# Building a Better Minibinder for an Hpt Domain, Mutation by Mutation

Our target is an Hpt domain-containing protein from Polaromonas, and our binder is a 74-residue minibinder. Hpt domains are best known for passing phosphoryl groups along bacterial signalling pathways.

Target sequence: MSRSRLELLQFMEAQRADYRRTLPEKMTQIEALWHDAQQAGEAPDKLGALERLAHSLHGTAGTYGFRDLSHAGHALELAVRALMDAGAAPTGAQQLQITQAINAVRLSLPSQSPLTLP

Starting binder sequence: SVEPEWLRESKIFLFSSKKYLEAKKPQMTEKEVKELKEKIGKFKEKIEELDEEGSKKAEEELLEVLLKLVERIK

Here is the predicted structure of the unmutated complex.
Amino acid sequence: MSRSRLELLQFMEAQRADYRRTLPEKMTQIEALWHDAQQAGEAPDKLGALERLAHSLHGTAGTYGFRDLSHAGHALELAVRALMDAGAAPTGAQQLQITQAINAVRLSLPSQSPLTLP
Amino acid sequence: SVEPEWLRESKIFLFSSKKYLEAKKPQMTEKEVKELKEKIGKFKEKIEELDEEGSKKAEEELLEVLLKLVERIK
């Protein structure tokens, strides 16, 4: 393997690792958007933002090879879109569906543990 | 739906190549930027056409340009 080829591969792996490091913040944003979407007068804007974030997560995580995360993002996107299409406050079943999709995203996050300092 | 492995891998390499351009553009000449953009564009076109053989050839040309940049810039 040439030195230049190794350096290029290391750069590209660094890009994937950088994306991985953004995921805890994206998880926080998902949780906040869902919380805010349940407040009076904010639901349409917050549901739209949540759907866009879930859509972006589905695409980008898939591109970087985080397949479980991509699938969980897609499930969340579909659940949020279904609620948006209904145009009303979520039923208990819709709340459960979205909560379960959010939990699936959380459980699908790739590990961050190698970055812990003593 | 299931995407062919070559298509998925090609999309990853395309995305990574665009990130390299973004990160290293301040250290590149105008000629180098133009050439890298052209190779990225050709690779993207072959991927969108679902042309596996054309994508492989375009990827090899893109890789050659990237390796020259890596050697020069470090």

Every structure and every change in binding here comes from computation; nothing has been measured.

## The site

Let's look at the target first. Its surface here is mostly helical. One stretch runs from Arg3 to Arg16, with Leu8, Phe11 and Met12 offering greasy contact. A second covers Gly62 to Arg67, and a loop near the end of the chain adds Leu115, Leu117 and Pro118.

The binder meets this surface with helix 1 and helix 3. In the starting model, binder Phe13, Phe15 and Tyr20 on helix 1 reach the target, as do Leu66, Leu67 and Val70 on helix 3. We change one residue at a time, always on the parent sequence, meaning the best design so far.

## Arginine in place of Lys74

Lys74 sits in the loop at the binder's end, close to target Arg3, so two positive charges face each other. If arginine is introduced here, binding to the target is predicted to improve. The mutant becomes the parent sequence. Arg74 still sits near Arg3, but now packs against it, hydrogen-bonds to target Ser4 and forms a salt bridge with target Glu7. The opposite charge on Glu7 probably outweighs the leftover repulsion.

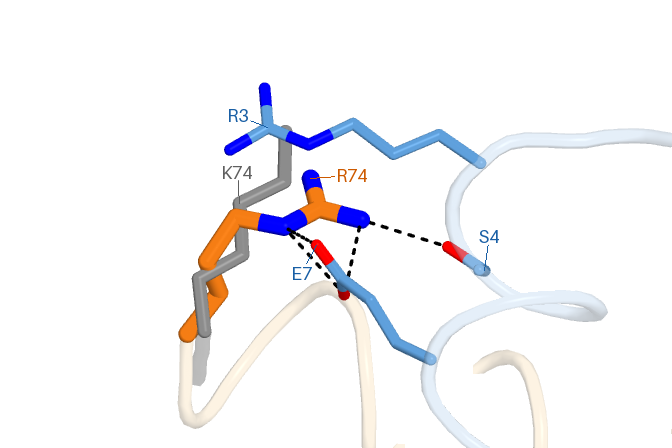
Close-up of arginine in place of Lys74, with target residues Arg3, Ser4 and Glu7; old side chain gray, new one orange, target blue. Only one of the repeated predictions is pictured each time, with dashes for its possible hydrogen bonds; the discussion ignores those that don't recur across predictions.

## Phenylalanine in place of Arg8

Arg8, on helix 1, is another positive charge beside a positive target residue, this time Arg67. After this mutation, the predicted affinity for the target is higher, and phenylalanine joins the parent sequence. Phe8 packs against target Gly65 and Arg67. Elsewhere, binder Glu5 gains a salt bridge with Arg67, Ile12 touches Gly65, and Phe13 reaches Pro118. Removing the like charge likely helps, though the model can't divide the credit among these contacts.

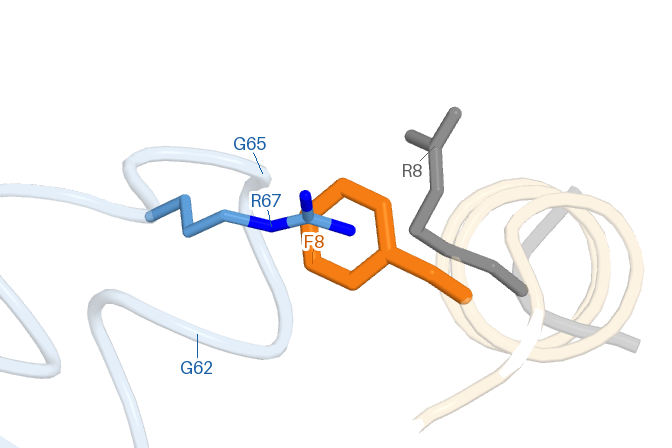
Close-up of phenylalanine in place of Arg8, with target residues Gly62, Gly65 and Arg67.

## Proline in place of Leu66

Over to helix 3, where Leu66 packs against target Leu8. For binding to the target, proline at this position is predicted to be severely harmful, so the parent sequence stands. The mutant yields no binding arrangement the model trusts. Proline fits poorly inside a helix, so the likely damage is to the helix itself as well as to the contact with Leu8.

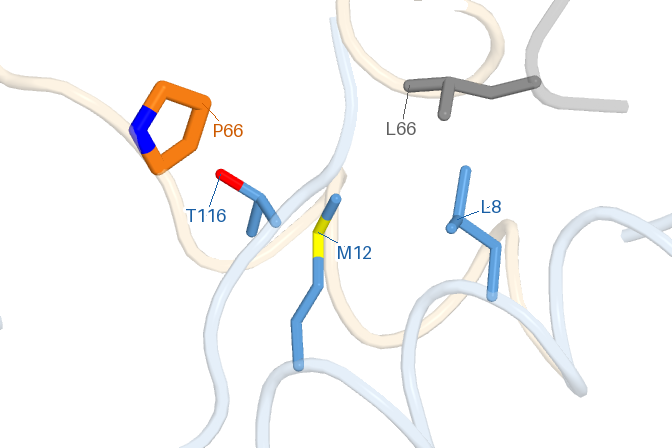
Close-up of proline in place of Leu66, laid onto the earlier design's pose, with target residues Leu8, Met12 and Thr116.

## Aspartate in place of Tyr20

Tyr20 lies on helix 1 and covers target Leu8 and Phe11. If aspartate is introduced in its place, binding to the target is predicted to weaken, and we keep the parent sequence. The binder settles in a different pose, and Asp20 holds no lasting contact with the target. A small, charged side chain is probably a poor replacement for an aromatic ring over two greasy residues.

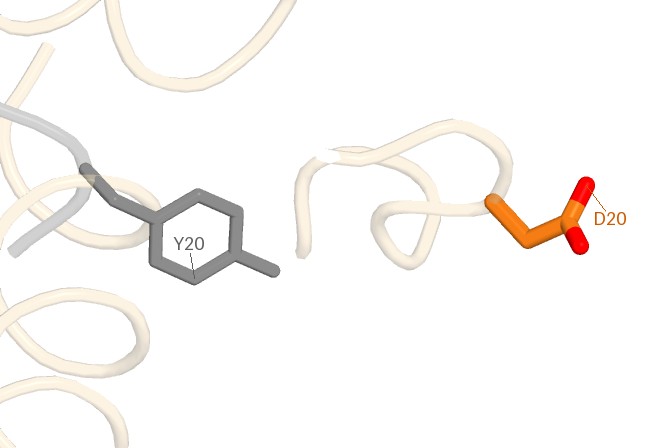
Close-up of aspartate in place of Tyr20, with the old binder laid onto the new pose; no target residue is close enough to be drawn.

## Valine in place of Leu63

Leu63, on helix 3, only grazes target Arg5, Leu8 and Pro118. After the swap to valine, the predicted affinity for the target is lower, and the parent sequence is unchanged. Val63 keeps just a faint touch on Arg5, while binder Phe13 and Glu59 both lose their contacts with Pro118. Valine is shorter than leucine, which may leave this edge less well filled.

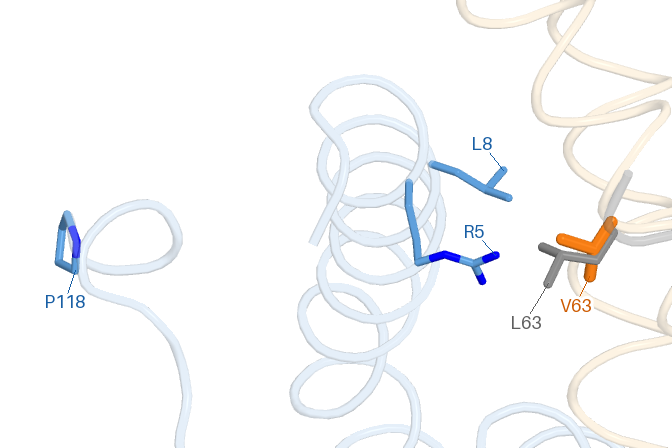
Close-up of valine in place of Leu63, with target residues Arg5, Leu8 and Pro118.

## Asparagine in place of Ser17

Ser17 is on helix 1, with only a glancing contact to target Met12. For binding to the target, asparagine here is predicted to be strongly harmful, and serine stays. The model no longer finds a pose it trusts. So slight a contact doesn't explain so large a loss; asparagine's greater bulk is one possible cause.

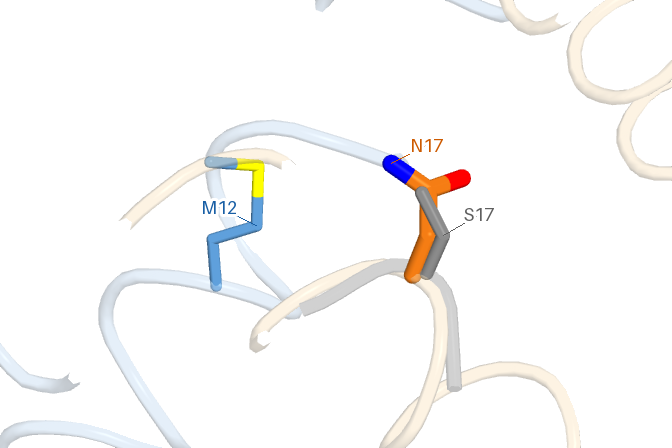
Close-up of asparagine in place of Ser17, with target residue Met12.

## Methionine in place of Val70

Val70 sits on helix 3 against target Ser4, Glu7 and Leu8. If methionine is introduced here, binding to the target is predicted to weaken greatly, and the parent sequence stays as it was. Met70 still meets Glu7 and Leu8 but loses Ser4. Further off, binder Phe13 loses Pro118, Tyr20 loses Leu8, and Lys24 loses Phe11. The longer side chain may disturb how the two surfaces fit together.

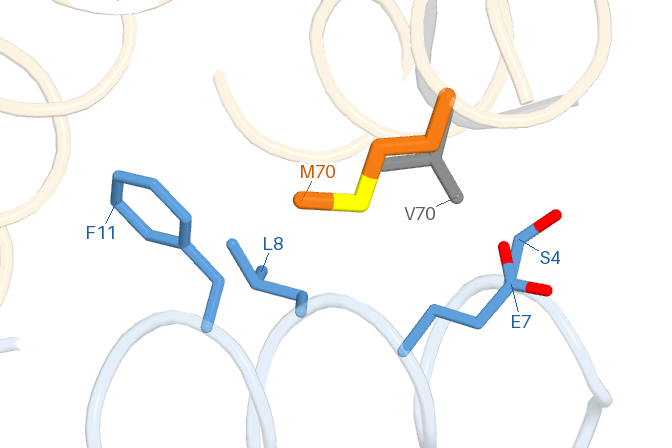
Close-up of methionine in place of Val70, with target residues Ser4, Glu7, Leu8 and Phe11.

## Lysine in place of Leu67

One position that touches several target residues is Leu67, on helix 3, which packs against Ser4, Arg5 and Leu8. After lysine replaces it, the predicted affinity for the target is far lower, so leucine remains. No trustworthy pose survives. Lysine puts a positive charge where the parent has a greasy side chain, next to target Leu8 and the positive Arg5, and that probably suits neither.

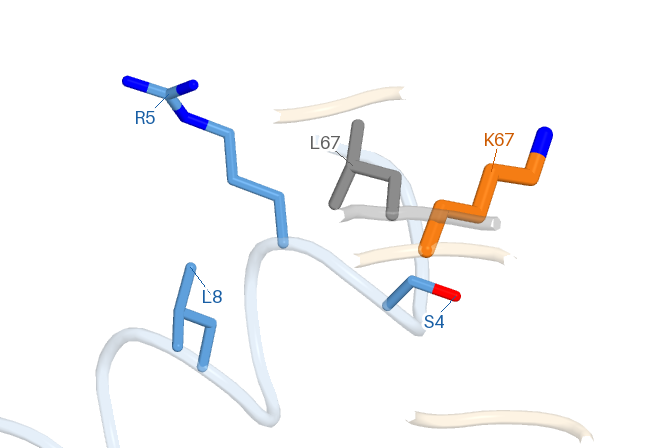
Close-up of lysine in place of Leu67, with target residues Ser4, Arg5 and Leu8.

## Glutamate in place of Ser17

We return to Ser17 and its light touch on target Met12, this time with a negative charge. For binding to the target, glutamate is predicted to be strongly harmful, and the parent sequence holds. Again the model offers no reliable pose. Glutamate, like asparagine, is larger than serine, so limited room is a reasonable guess, though the contacts alone don't prove it.

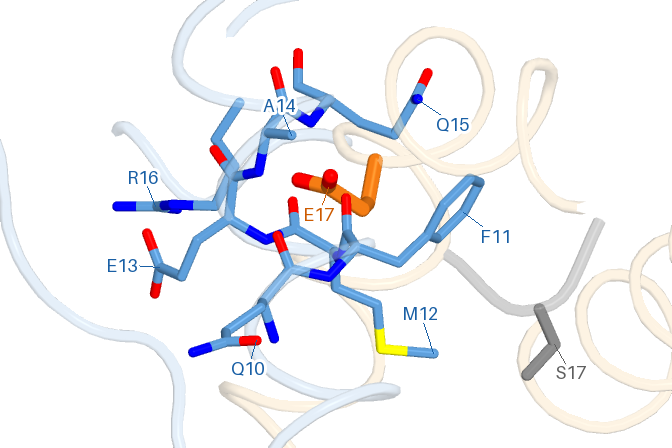
Close-up of glutamate in place of Ser17, laid onto the earlier design's pose, with target residues Gln10, Phe11, Met12, Glu13, Ala14, Gln15 and Arg16.

## Aspartate in place of Glu59

Glu59, on helix 3, packs against target Pro118. If aspartate is introduced instead, binding to the target is predicted to weaken, and glutamate is kept. Asp59 has no lasting contact with the target, and binder Phe13 loses Pro118 too. The charge is the same, so the shorter side chain is the likely culprit: it may simply fall short.

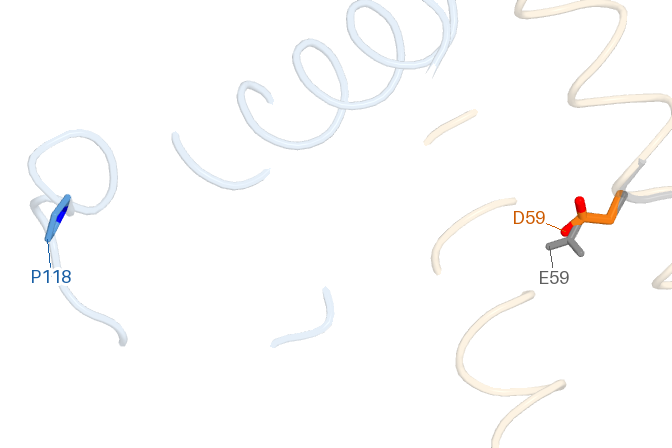
Close-up of aspartate in place of Glu59, with target residue Pro118.

## Tyrosine in place of Val70

Back to Val70, which rests against target Ser4, Glu7 and Leu8, now with an aromatic ring. After this mutation, the predicted affinity for the target is far lower, and valine stays in the parent sequence. The model has no confident arrangement to show. Tyrosine is much bulkier than valine, and, as with methionine, size is the plausible problem.

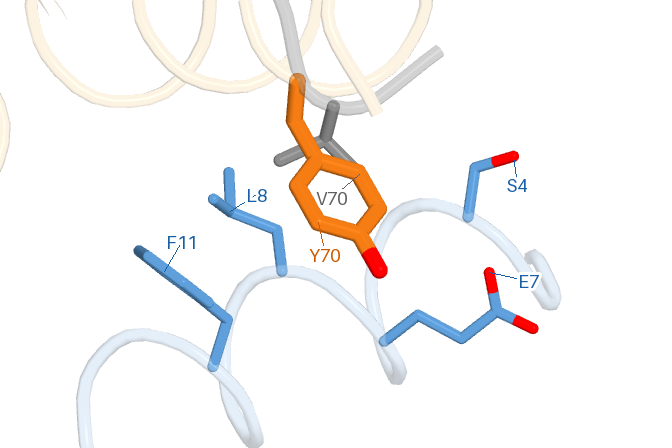
Close-up of tyrosine in place of Val70, with target residues Ser4, Glu7, Leu8 and Phe11.

## Valine in place of Ile12

On helix 1, Ile12 packs against target Gly65. For binding to the target, valine here is predicted to be beneficial, and the mutant becomes the parent sequence. Val12 keeps the contact with Gly65, while binder Leu63 now packs against Pro118. Valine is slightly smaller, which may let the neighbouring surfaces settle more closely.

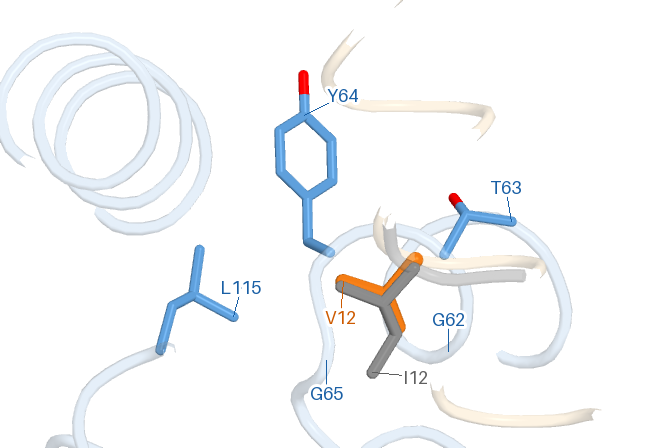
Close-up of valine in place of Ile12, with target residues Gly62, Thr63, Tyr64, Gly65 and Leu115.

## Leucine in place of Ser16

Ser16, also on helix 1, packs against target Met12. If leucine is introduced here, binding to the target is predicted to improve, and leucine is carried forward. Leu16 holds Met12 and adds Gln15, while binder Val12 picks up target Tyr64. A larger, greasy side chain likely covers Met12 better than a small polar one.

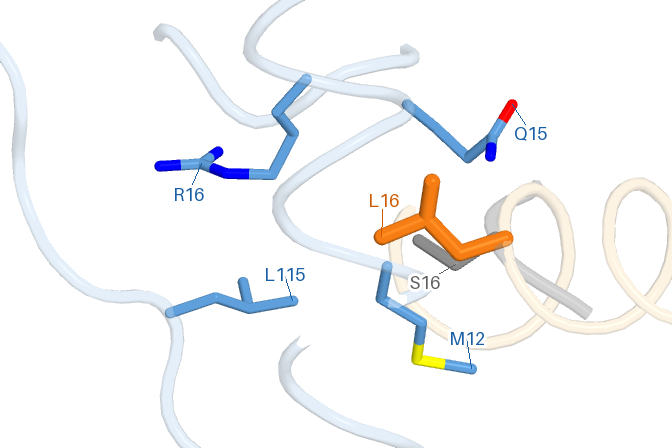
Close-up of leucine in place of Ser16, with target residues Met12, Gln15, Arg16 and Leu115.

## Asparagine in place of Leu16

Now we test that same position again, starting from Leu16 on target Met12 and Gln15. After asparagine goes in, the predicted affinity for the target is lower, and the parent sequence keeps leucine. Asn16 still packs against Met12 but loses Gln15, and binder Val12 loses Tyr64. Asparagine's polar side chain is probably a weaker partner for Met12.

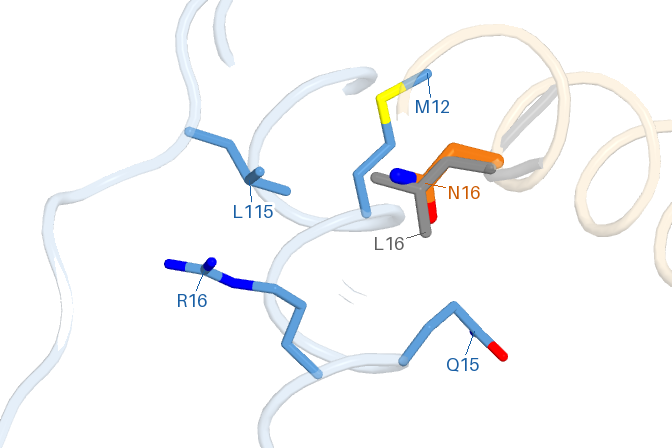
Close-up of asparagine in place of Leu16, with target residues Met12, Gln15, Arg16 and Leu115.

## Alanine in place of Ser55

Ser55 is on helix 3 and has no lasting contact with the target. For binding to the target, alanine here is predicted to be largely inconsequential, so the parent sequence stays. Ala55 makes no lasting contact either. With both side chains small and away from the interface, little change is unsurprising.

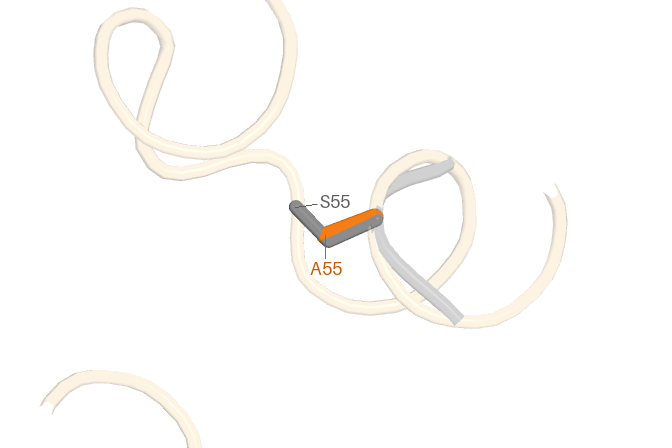
Close-up of alanine in place of Ser55; no target residue is close enough to be drawn.

## Aspartate in place of Glu64

Glu64, on helix 3, also lacks a steady target contact. If aspartate is introduced, binding to the target is predicted to stay about the same, and we retain glutamate. Asp64 gains no contact. The negative charge is preserved, and the shorter side chain gives up nothing at the interface.

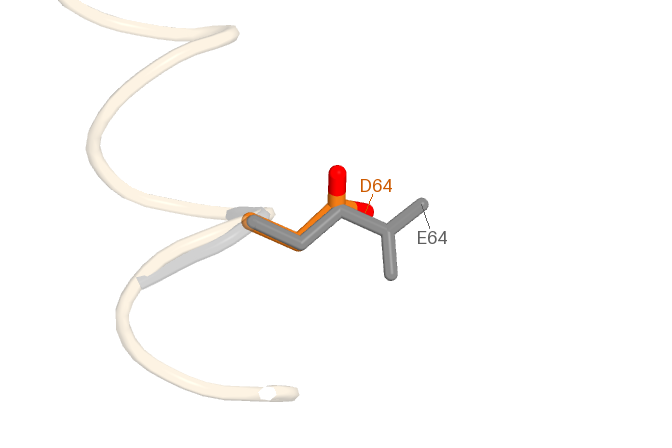
Close-up of aspartate in place of Glu64; no target residue is close enough to be drawn.

## Aspartate in place of Glu48

The same exchange, this time on helix 2, where Glu48 has no lasting hold on the target. After the mutation, the predicted affinity for the target is about the same, and the parent sequence is untouched. Asp48 remains out of contact, so a small change in length probably has nothing to act on.

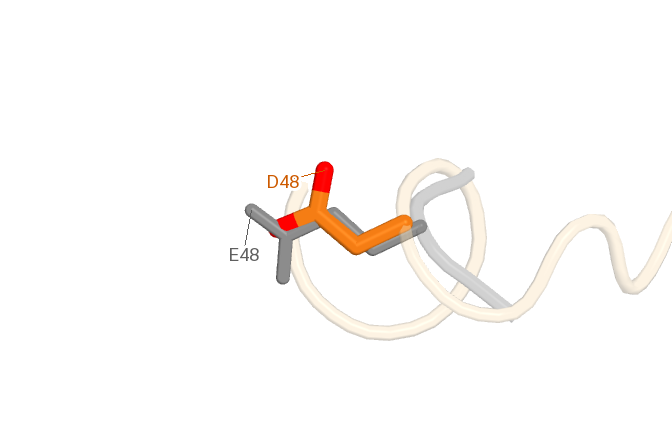
Close-up of aspartate in place of Glu48; no target residue is close enough to be drawn.

## Lysine in place of Leu7

Leu7 is on helix 1, yet makes no steady contact with the target. For binding to the target, lysine here is predicted to make little difference, and leucine stays. Lys7 finds no lasting partner either. Even a switch from greasy to charged seems tolerated, presumably because this side chain is away from the interface.

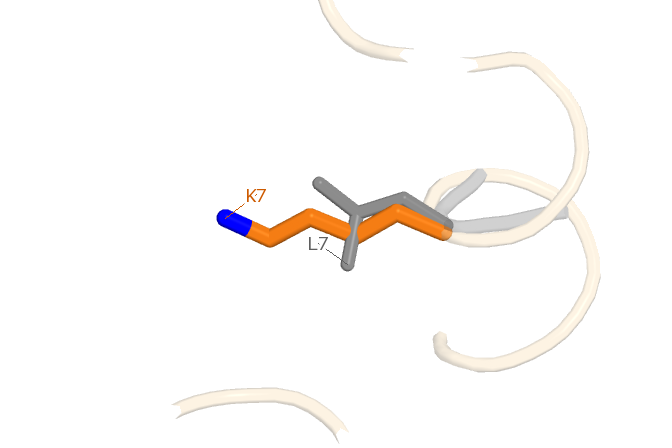
Close-up of lysine in place of Leu7; no target residue is close enough to be drawn.

## Aspartate in place of Glu5

Glu5, near the start of helix 1, forms a salt bridge with target Arg67. If aspartate is introduced, binding to the target is predicted to stay about the same, and the parent sequence keeps glutamate. Asp5 makes the same salt bridge. Both side chains carry a negative charge, which is probably what matters here.

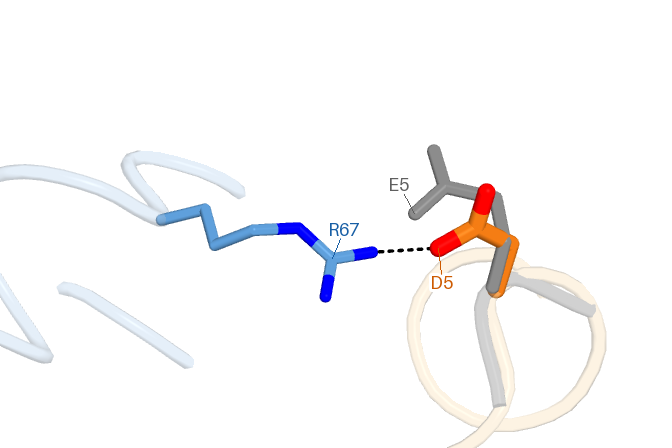
Close-up of aspartate in place of Glu5, with target residue Arg67.

## The final design

The best design carries Phe8, Val12, Leu16 and Arg74, and its predicted binding is far better than that of the starting binder.

Final binder sequence: SVEPEWLFESKVFLFLSKKYLEAKKPQMTEKEVKELKEKIGKFKEKIEELDEEGSKKAEEELLEVLLKLVERIR

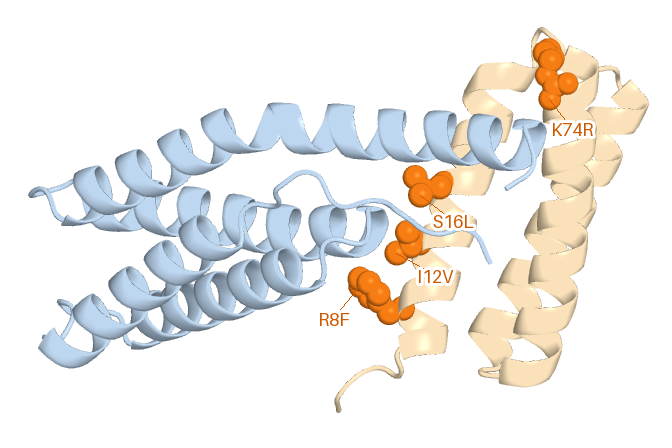
The whole final complex, target pale blue and binder pale orange, with the side chains that differ from the start shown as orange spheres.

## What this target wants from a binder

The predictions favor a greasy core with well-matched charges at its edges. On helix 1, Tyr20 covers target Leu8 and Phe11, and aspartate is a poor substitute. Position 16 favors leucine over serine or asparagine against Met12, and position 12 favors valine over isoleucine. Phe13 and Phe15 also touch the target, but neither was varied.

On helix 3, Leu67 should stay greasy, and Val70 should stay compact: methionine and tyrosine both fare much worse. Leu66 touches target Leu8, but only proline was tried there, so that result may say more about the helix than the contact. Leu63 and Glu59 seem to need their full length near Pro118.

Charge matters most beside the target's arginines. Near Arg67, the predictions favor phenylalanine over arginine at position 8, with a negative residue at position 5, either glutamate or aspartate. At position 74, arginine is favored over lysine, with Glu7 as its partner.

What should we avoid? Proline within helix 3, a positive charge at position 67, and asparagine or glutamate at position 17, where serine's small size may matter. The changes tried at positions 7, 48, 55 and 64 make little predicted difference, so those sites offer some freedom, but little leverage on binding.